A phenylalanine, with a tyrosine beside it, juts from a helix of the target, a MerR family transcriptional regulator from a Chloroflexota bacterium. The binder was a 79-residue minibinder modelled against this surface. Every structure and every change in binding described here was computed, and none was measured.

The target sequence, which may be one domain of the protein, was: MTAQRRTIGQLAAEIGLNSSALRFYETEGLLQPDDRTASGYRVYGARAEHRLRFLKRAQSLGLTLAEIKLLIESPRARRDVEASTLRGAVASKITETRASIARLRSVVRKLERLEAVLVQHAPPDCCHLGDCACWLPEPNE

The starting binder was: GLREVYRNLSEEQFEDAMDDVEGAIDLTEQGLLSEEEQRQAKEKHRIALEVADERAAARGEPPSERTRALARRHRRVYR

The two are predicted to dock like this:
Amino acid sequence: MTAQRRTIGQLAAEIGLNSSALRFYETEGLLQPDDRTASGYRVYGARAEHRLRFLKRAQSLGLTLAEIKLLIESPRARRDVEASTLRGAVASKITETRASIARLRSVVRKLERLEAVLVQHAPPDCCHLGDCACWLPEPNE
Amino acid sequence: GLREVYRNLSEEQFEDAMDDVEGAIDLTEQGLLSEEEQRQAKEKHRIALEVADERAAARGEPPSERTRALARRHRRVYR
């Protein structure tokens, strides 16, 4: 396959992004054009396209720009070492995400307990909503 | 701080900063920035937009249409 020469607008459209998003990636050091025209316009080939598809997919999986930059800036190594580095980053993201899920599930349980209390009991007489915590009883666990 | 950095940029450098505002908004609308990244972009870019108004006022000019459009998008996207 031959590399296609594309302007920033053409490449952005192919990826489903705006030209501003591609310029943002360039400013962040995550994307570089393959070449420039005599008049100075950026030209993008297969290398840029492959990088953009990687960036978009990595972000859709929840990797931050900082995390992606570390992966991209790692010294080139054998493919098995590069694969191990990526697996480590993914494993760390899974662990983070599971911890966040556990925290949110705990909040849901607390809210469910409060909801049950509110259904079964009259509101406090001693204060208005927002004036004290008796409207929001402490969770038991 | 960041406000002072933006105040001291050349016009070309400040245009680059406004390109960053637009690009971050685009990525946010695509769901490609984390909540933390969105929060950082919100604060940073609020300051950039305020400085854009200051720079226009220093030239005796109203805010540019680009700045007004980006400010509307910023408020809509980052509620």

The binder's second helix lay across the target's Ala21, Phe24 and Tyr25, with the polar Asn18, Ser20, Arg23 and Thr27 around them. The binder loop that followed reached the target's Gln59, and the third helix met its Thr64 and Leu65. Each variant was built on the best design so far and compared with it.

The first variant carried L32N, in the binder's loop. Leu32 had rested against the target's Gln59 and formed a hydrogen bond to it through the backbone. Predicted affinity was much lower, and no reliable bound arrangement emerged. Asparagine has the same backbone groups to offer, so the likelier cause was the exchange of a greasy side chain for a shorter, polar one.

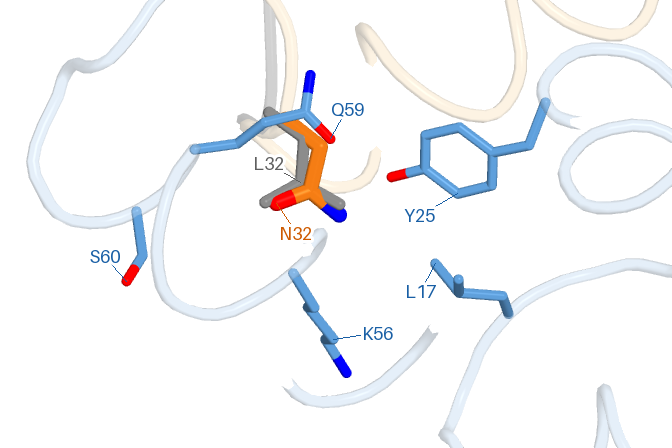
L32N laid onto the earlier pose near the target's Tyr25, Lys56 and Gln59, with the old side chain gray, the new one orange and target residues blue. These views use one predicted model apiece and draw its polar contacts as dashes; the text counts only contacts that most of the models share.

D20Q changed an aspartate on the binder's second helix that had touched and hydrogen bonded to the target's Thr27. The calculation strongly favored it. Gln20 kept both interactions with Thr27, and added packing against the target's Phe24 and a hydrogen bond to the backbone of its Arg23. Glutamine is longer by one carbon, and its amide can donate hydrogen bonds where a charged aspartate can only accept them, which probably explains the gain. This variant became the best design so far.

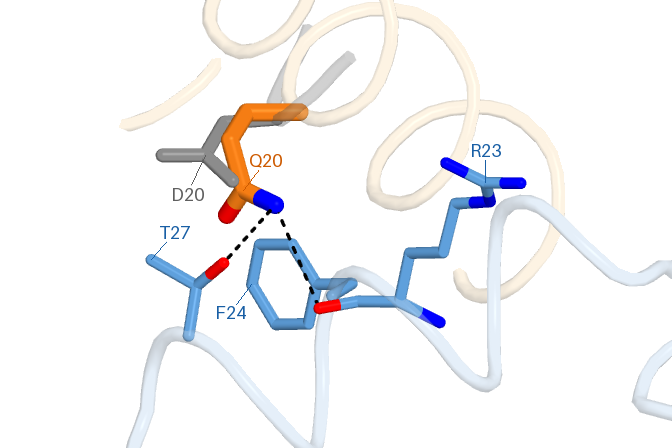
D20Q with the target's Arg23, Phe24 and Thr27.

Further along that helix, L27F replaced a leucine nestled against the target's Ala21, Phe24 and Tyr25. The substitution was predicted to be very damaging, and the binder could no longer be placed with confidence. Phenylalanine is also hydrophobic, but its flat, rigid ring may not fit a space that suited a branched side chain.

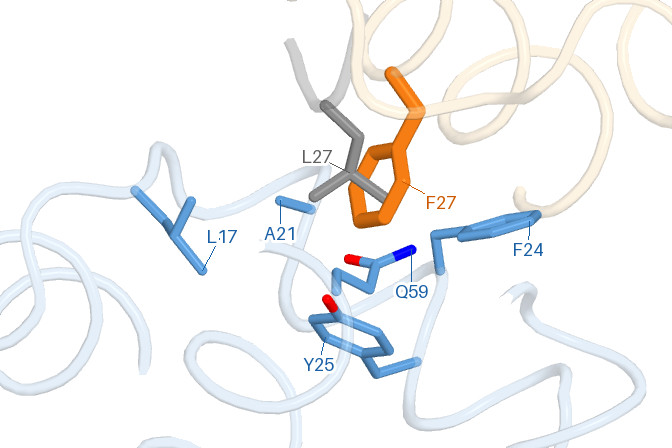
L27F among the target's Leu17, Ala21, Phe24 and Tyr25.

L27A cut the same leucine, with its contacts to those three target residues, down to a methyl group. Predicted affinity fell steeply, again without a dependable model of the complex. Alanine is comfortable in a helix, so lost hydrophobic packing was the more plausible cause. Together with the phenylalanine result, this suggested a pocket that was particular about size.

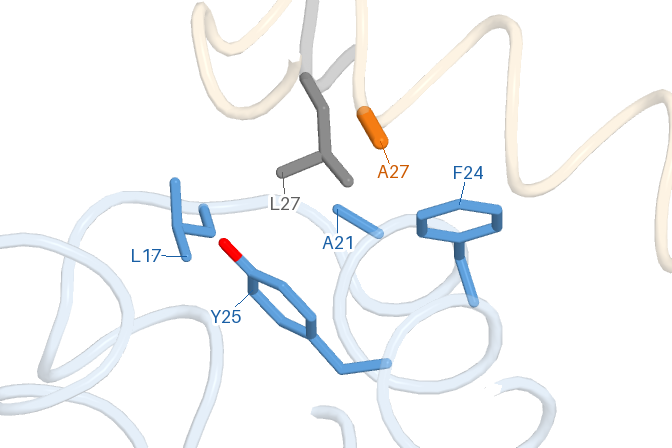
L27A beside the target's Ala21, Phe24 and Tyr25.

The next variant combined Q20F and L32W. The binder's Gln20 had engaged the target's Arg23, Phe24 and Thr27, while Leu32 now lay against the target's Lys56, Gln59 and Ser60. The pair was heavily disfavored by the calculation, and the binding mode became uncertain. Phenylalanine cannot make glutamine's side-chain hydrogen bonds, and tryptophan may have crowded the loop, but the two effects could not be separated.

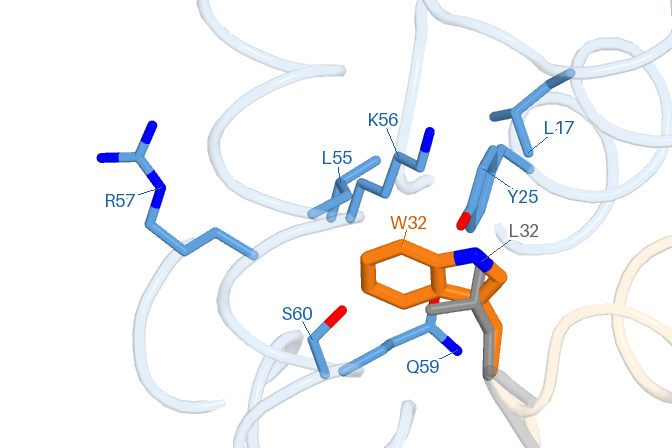
L32W laid onto the earlier pose near the target's Lys56, Gln59 and Ser60.

E37F was in the binder's third helix, where Glu37 had leaned on the target's Thr64 and hydrogen bonded to the backbone of its Leu65. It was predicted to be very harmful, leaving no convincing complex. A carboxylate is a good partner for an exposed backbone NH, and a phenyl ring offers no polar group in its place, which may have contributed.

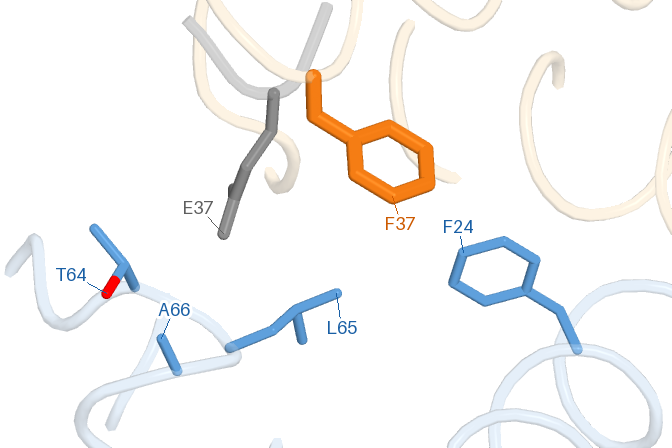
E37F near the target's Thr64, Leu65 and Ala66.

L32F and L33I altered adjacent leucines in the binder's loop. Leu32 had covered the target's Lys56, Gln59 and Ser60, whereas Leu33 only grazed Gln59 and Leu65. Predicted affinity was far lower, and the binder found no settled position. The ring may have fitted poorly, or isoleucine, which branches next to the backbone, may have reshaped the loop.

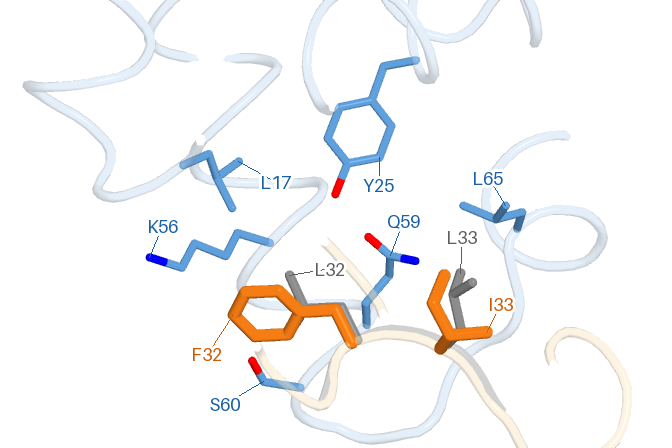
L32F and L33I laid onto the earlier pose near the target's Lys56, Gln59 and Leu65.

E22D and L32Y came together. The binder's Glu22, on the second helix, had touched and hydrogen bonded to the target's Ser20, and Leu32 had its contacts around Gln59. The calculation disfavored this variant by a wide margin. Even so, Asp22 kept the interactions with Ser20, and Tyr32 kept the backbone hydrogen bond while packing against the target's Leu17, Lys56 and Gln59, though no longer Ser60. The binder's Asp16 even gained a salt bridge to the target's Arg23. These contacts did not explain so large a drop.

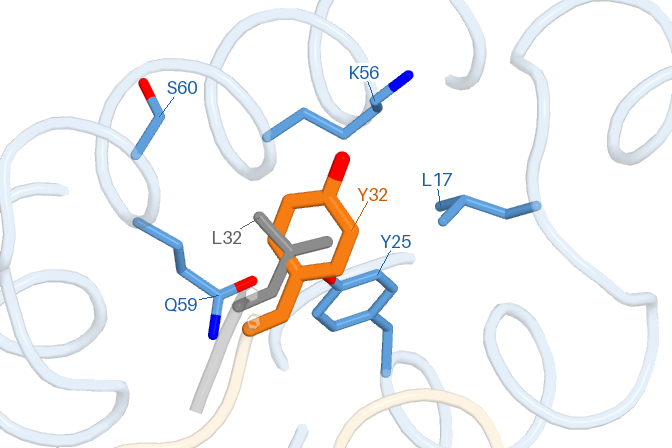
L32Y with the target's Leu17, Lys56, Gln59 and Ser60.

Another variant paired E22T with G23Y on the binder's second helix. Glu22 had been hydrogen bonded to the target's Ser20, and Gly23 had merely brushed its Ser20, Ala21 and Phe24. The combination was predicted to be highly damaging. Thr22 made no lasting contact, while Tyr23 packed against the target's Ala21, Phe24 and Tyr25 and hydrogen bonded to the last of these. The binder shifted, picking up contacts elsewhere but losing Gln20's packing on the target's Thr27 and Asp26's hydrogen bond to the target's Asn18. A large ring in place of glycine may have levered the helix aside, although the threonine could share the blame.

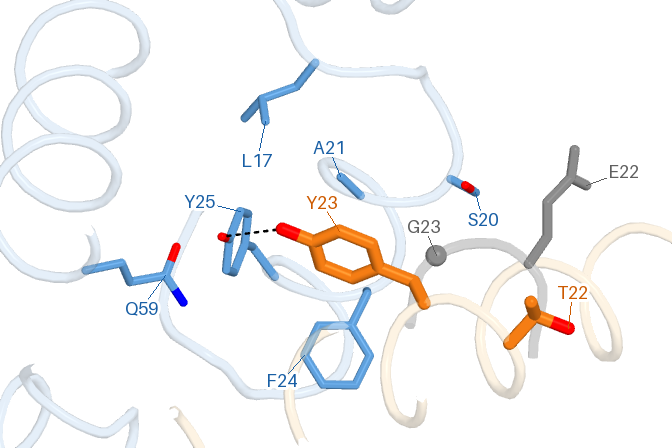
G23Y and E22T with the target's Ser20, Ala21, Phe24 and Tyr25.

L32E put a negative charge where the binder's leucine had lain against the target's Lys56, Gln59 and Ser60. Predicted affinity dropped sharply, and the docking was unreliable. A nearby lysine might seem to invite a glutamate, but lysine also has a long hydrocarbon stem, and nonpolar packing probably mattered more here than charge pairing.

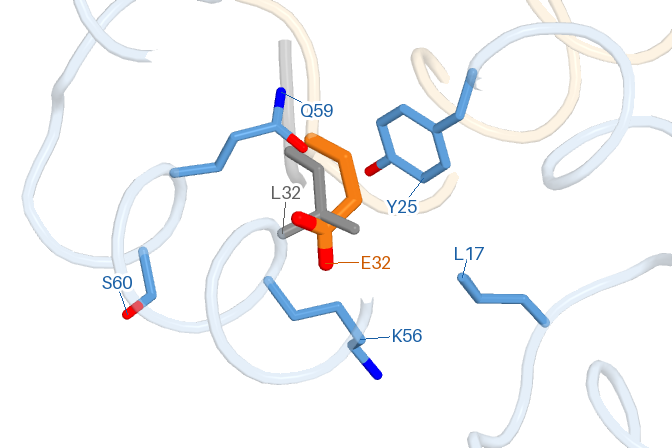
L32E near the target's Lys56, Gln59 and Ser60.

A24F enlarged a second-helix alanine that had touched the target's Phe24. It was predicted to be tolerated, with essentially no change. The new ring still packed against that target residue. Elsewhere, the binder's Asp26 gained a hydrogen bond to the target's Ser20 and its Leu33 met Leu65, but its Asp19 lost the salt bridge to Arg23 and its Glu22 lost the hydrogen bond to Ser20. Gains and losses may have cancelled, and the substitution was not kept.

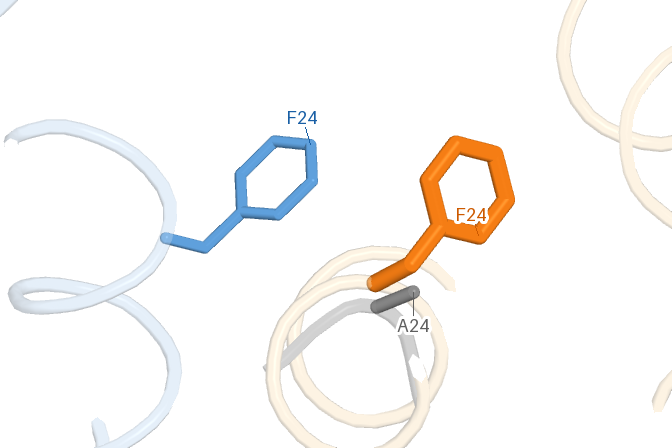
A24F beside the target's Phe24.

L27G and L32I changed the binder leucine that sat on the target's Ala21, Phe24 and Tyr25, and the one that sat on its Lys56, Gln59 and Ser60. Together they were strongly disfavored by the calculation, with no trustworthy complex. Glycine removes the side chain and tends to loosen a helix. Since L27A alone had been predicted to be very damaging, this variant said little about isoleucine at position 32.

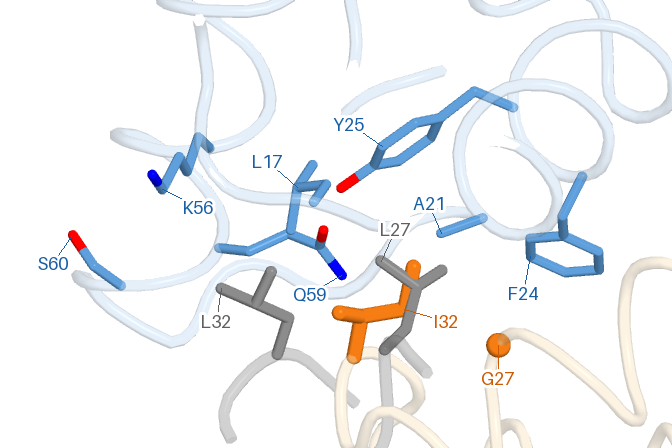
L32I and L27G with the target's Ala21, Phe24, Tyr25 and Gln59.

A24V and D26V introduced two valines into the binder's second helix. Ala24 had touched the target's Phe24, and Asp26 had rested on and hydrogen bonded to its Asn18. Predicted affinity was higher. Val24 stayed against Phe24, while Val26 gave up the hydrogen bond and packed against the target's Leu17, Asn18 and Ala21. The binder's Glu22 moved its hydrogen bond from the target's Ser20 to Asn18, and its Asp19 took up Ser20. Wider hydrophobic contact, with polar partners still supplied by neighbors, was a plausible reason, though neither valine was tested alone. Both were carried forward with Gln20 as the best design so far.

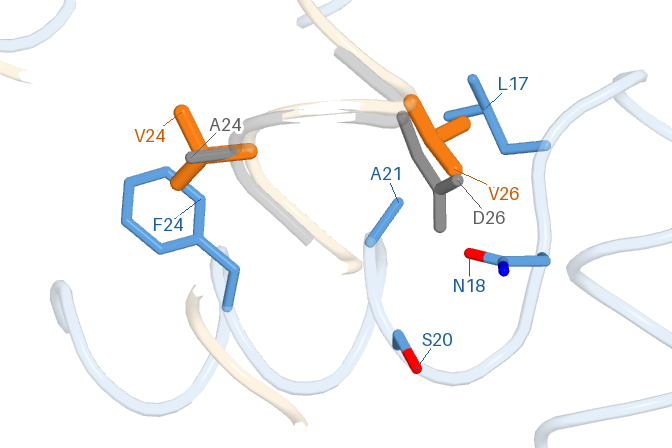
D26V and A24V with the target's Leu17, Asn18, Ala21 and Phe24.

G23N and L32Q were then made together. In this background, the binder's Gly23 lay lightly against the target's Ser20 and Ala21, and Leu32 packed against its Lys56 and Gln59. The pair was predicted to be severely harmful, and the binder's placement became doubtful. Asparagine may have lacked room between the helices, and glutamine made the loop contact polar, so either could have been responsible.

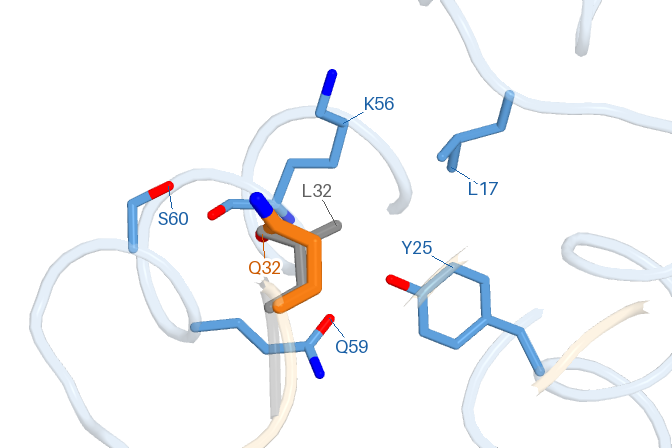
L32Q laid onto the earlier pose near the target's Lys56 and Gln59.

L27W placed the largest side chain where the binder's leucine now contacted the target's Leu17 as well as Ala21, Phe24 and Tyr25. Predicted affinity was much lower, and no credible bound structure resulted. With both larger and smaller replacements disfavored, the simplest inference was that leucine closely matched the space available.

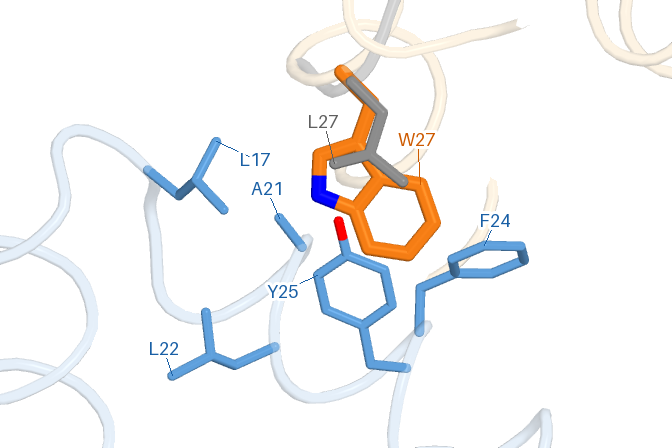
L27W laid onto the earlier pose among the target's Leu17, Ala21, Phe24 and Tyr25.

E37Y replaced the binder glutamate that touched the target's Thr64 and hydrogen bonded to the backbone of Leu65. The substitution was predicted to be harmless but no real help, and it was not retained. Tyr37 lost that bond and packed against the target's Phe24 and Leu65. The binder's Leu33 also met Leu65, and its Gln30 hydrogen bonded to the backbone of the target's Gly16. The glutamate's bond was therefore replaceable, perhaps by this new packing. The contacts did not reveal why tyrosine fared so differently from phenylalanine, which had been tried before the valines were added.

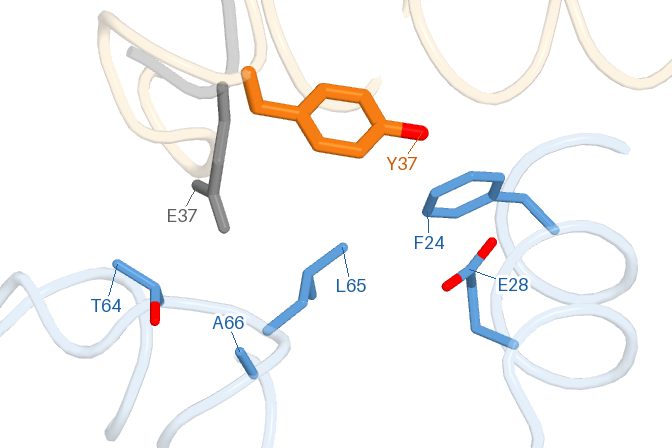
E37Y with the target's Phe24, Thr64 and Leu65.

G23S and L32E changed the binder glycine that skimmed the target's Ser20 and Ala21, and the leucine that rested on its Lys56 and Gln59. The calculation disfavored them strongly and gave no well-defined complex. L32E alone had already produced such a drop in an earlier design, so the cost of serine, if any, remained unknown.

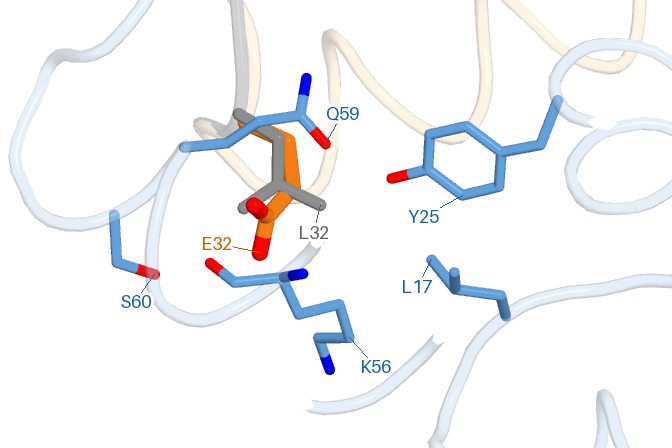
L32E laid onto the earlier pose near the target's Lys56 and Gln59.

E37P put proline into the binder's third helix, at the glutamate that met the target's Thr64 and Leu65. It was predicted to be very damaging, and the bound arrangement was left in doubt. Proline lacks a backbone NH and can distort a helix. It probably also offered neither glutamate's hydrogen bond nor tyrosine's reach.

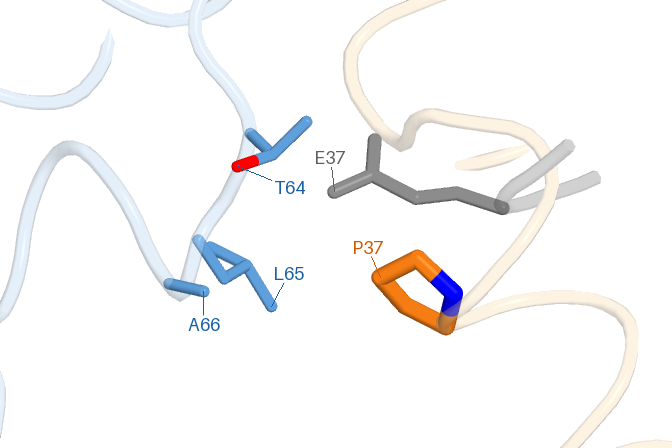
E37P near the target's Thr64, Leu65 and Ala66.

L32Q was also tried by itself, replacing the binder leucine that packed against the target's Lys56 and Gln59. Predicted affinity was far lower, with no secure placement of the binder. This substitution was thus enough to account for the earlier result with G23N. Like asparagine and glutamate, glutamine probably could not replace leucine's nonpolar contact.

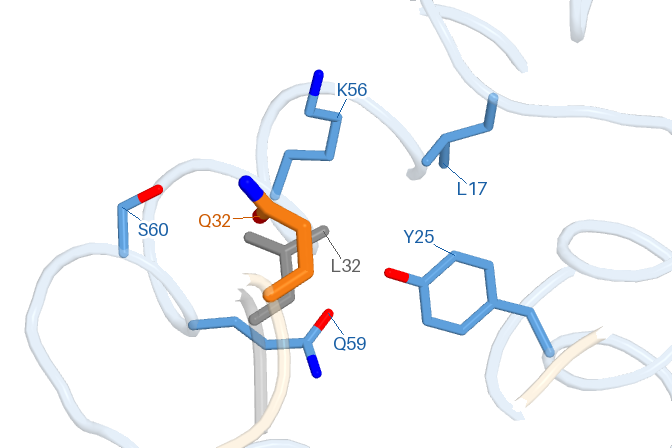
L32Q laid onto the earlier pose beside the target's Lys56, Gln59 and Ser60.

The best design overall carried D20Q, A24V and D26V. Its predicted affinity was much higher than that of the starting binder, and its interface was modelled with confidence.

Its sequence was: GLREVYRNLSEEQFEDAMDQVEGVIVLTEQGLLSEEEQRQAKEKHRIALEVADERAAARGEPPSERTRALARRHRRVYR

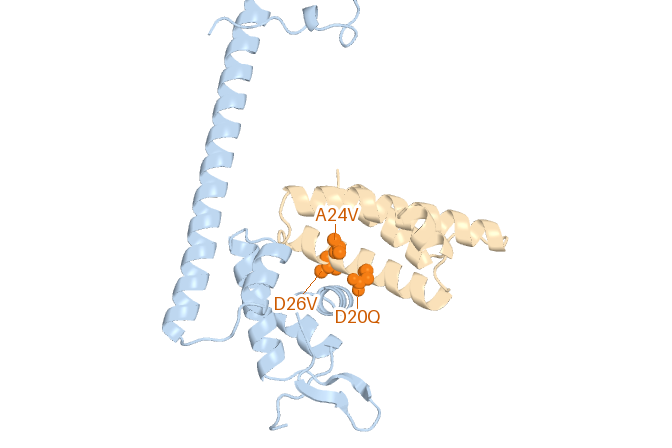
The whole final complex, with the target pale blue, the binder pale orange and the side chains that differ from the start shown as orange spheres.

The predictions favored a binder anchored by two leucines: Leu27 against the target's Leu17, Ala21, Phe24 and Tyr25, and Leu32 against its Lys56 and Gln59. Position 27 called for a medium-sized aliphatic side chain, since both smaller and aromatic ones were disfavored. At position 32, polar and acidic side chains were the ones to avoid, and no variant with another hydrophobic or aromatic residue there fared well either, although those always came with a second substitution.

Around these anchors, the calculation favored glutamine at binder position 20, reaching the target's Phe24 and Thr27, and a pair of valines at 24 and 26, extending the hydrophobic face. The binder's Asp19 and Glu22 supplied polar partners for the target's Asn18, Ser20 and Arg23. Glycine remained the safest choice at binder position 23, though it was never changed alone. At position 37, the predictions accepted glutamate or tyrosine near the target's Leu65 and disfavored phenylalanine and proline.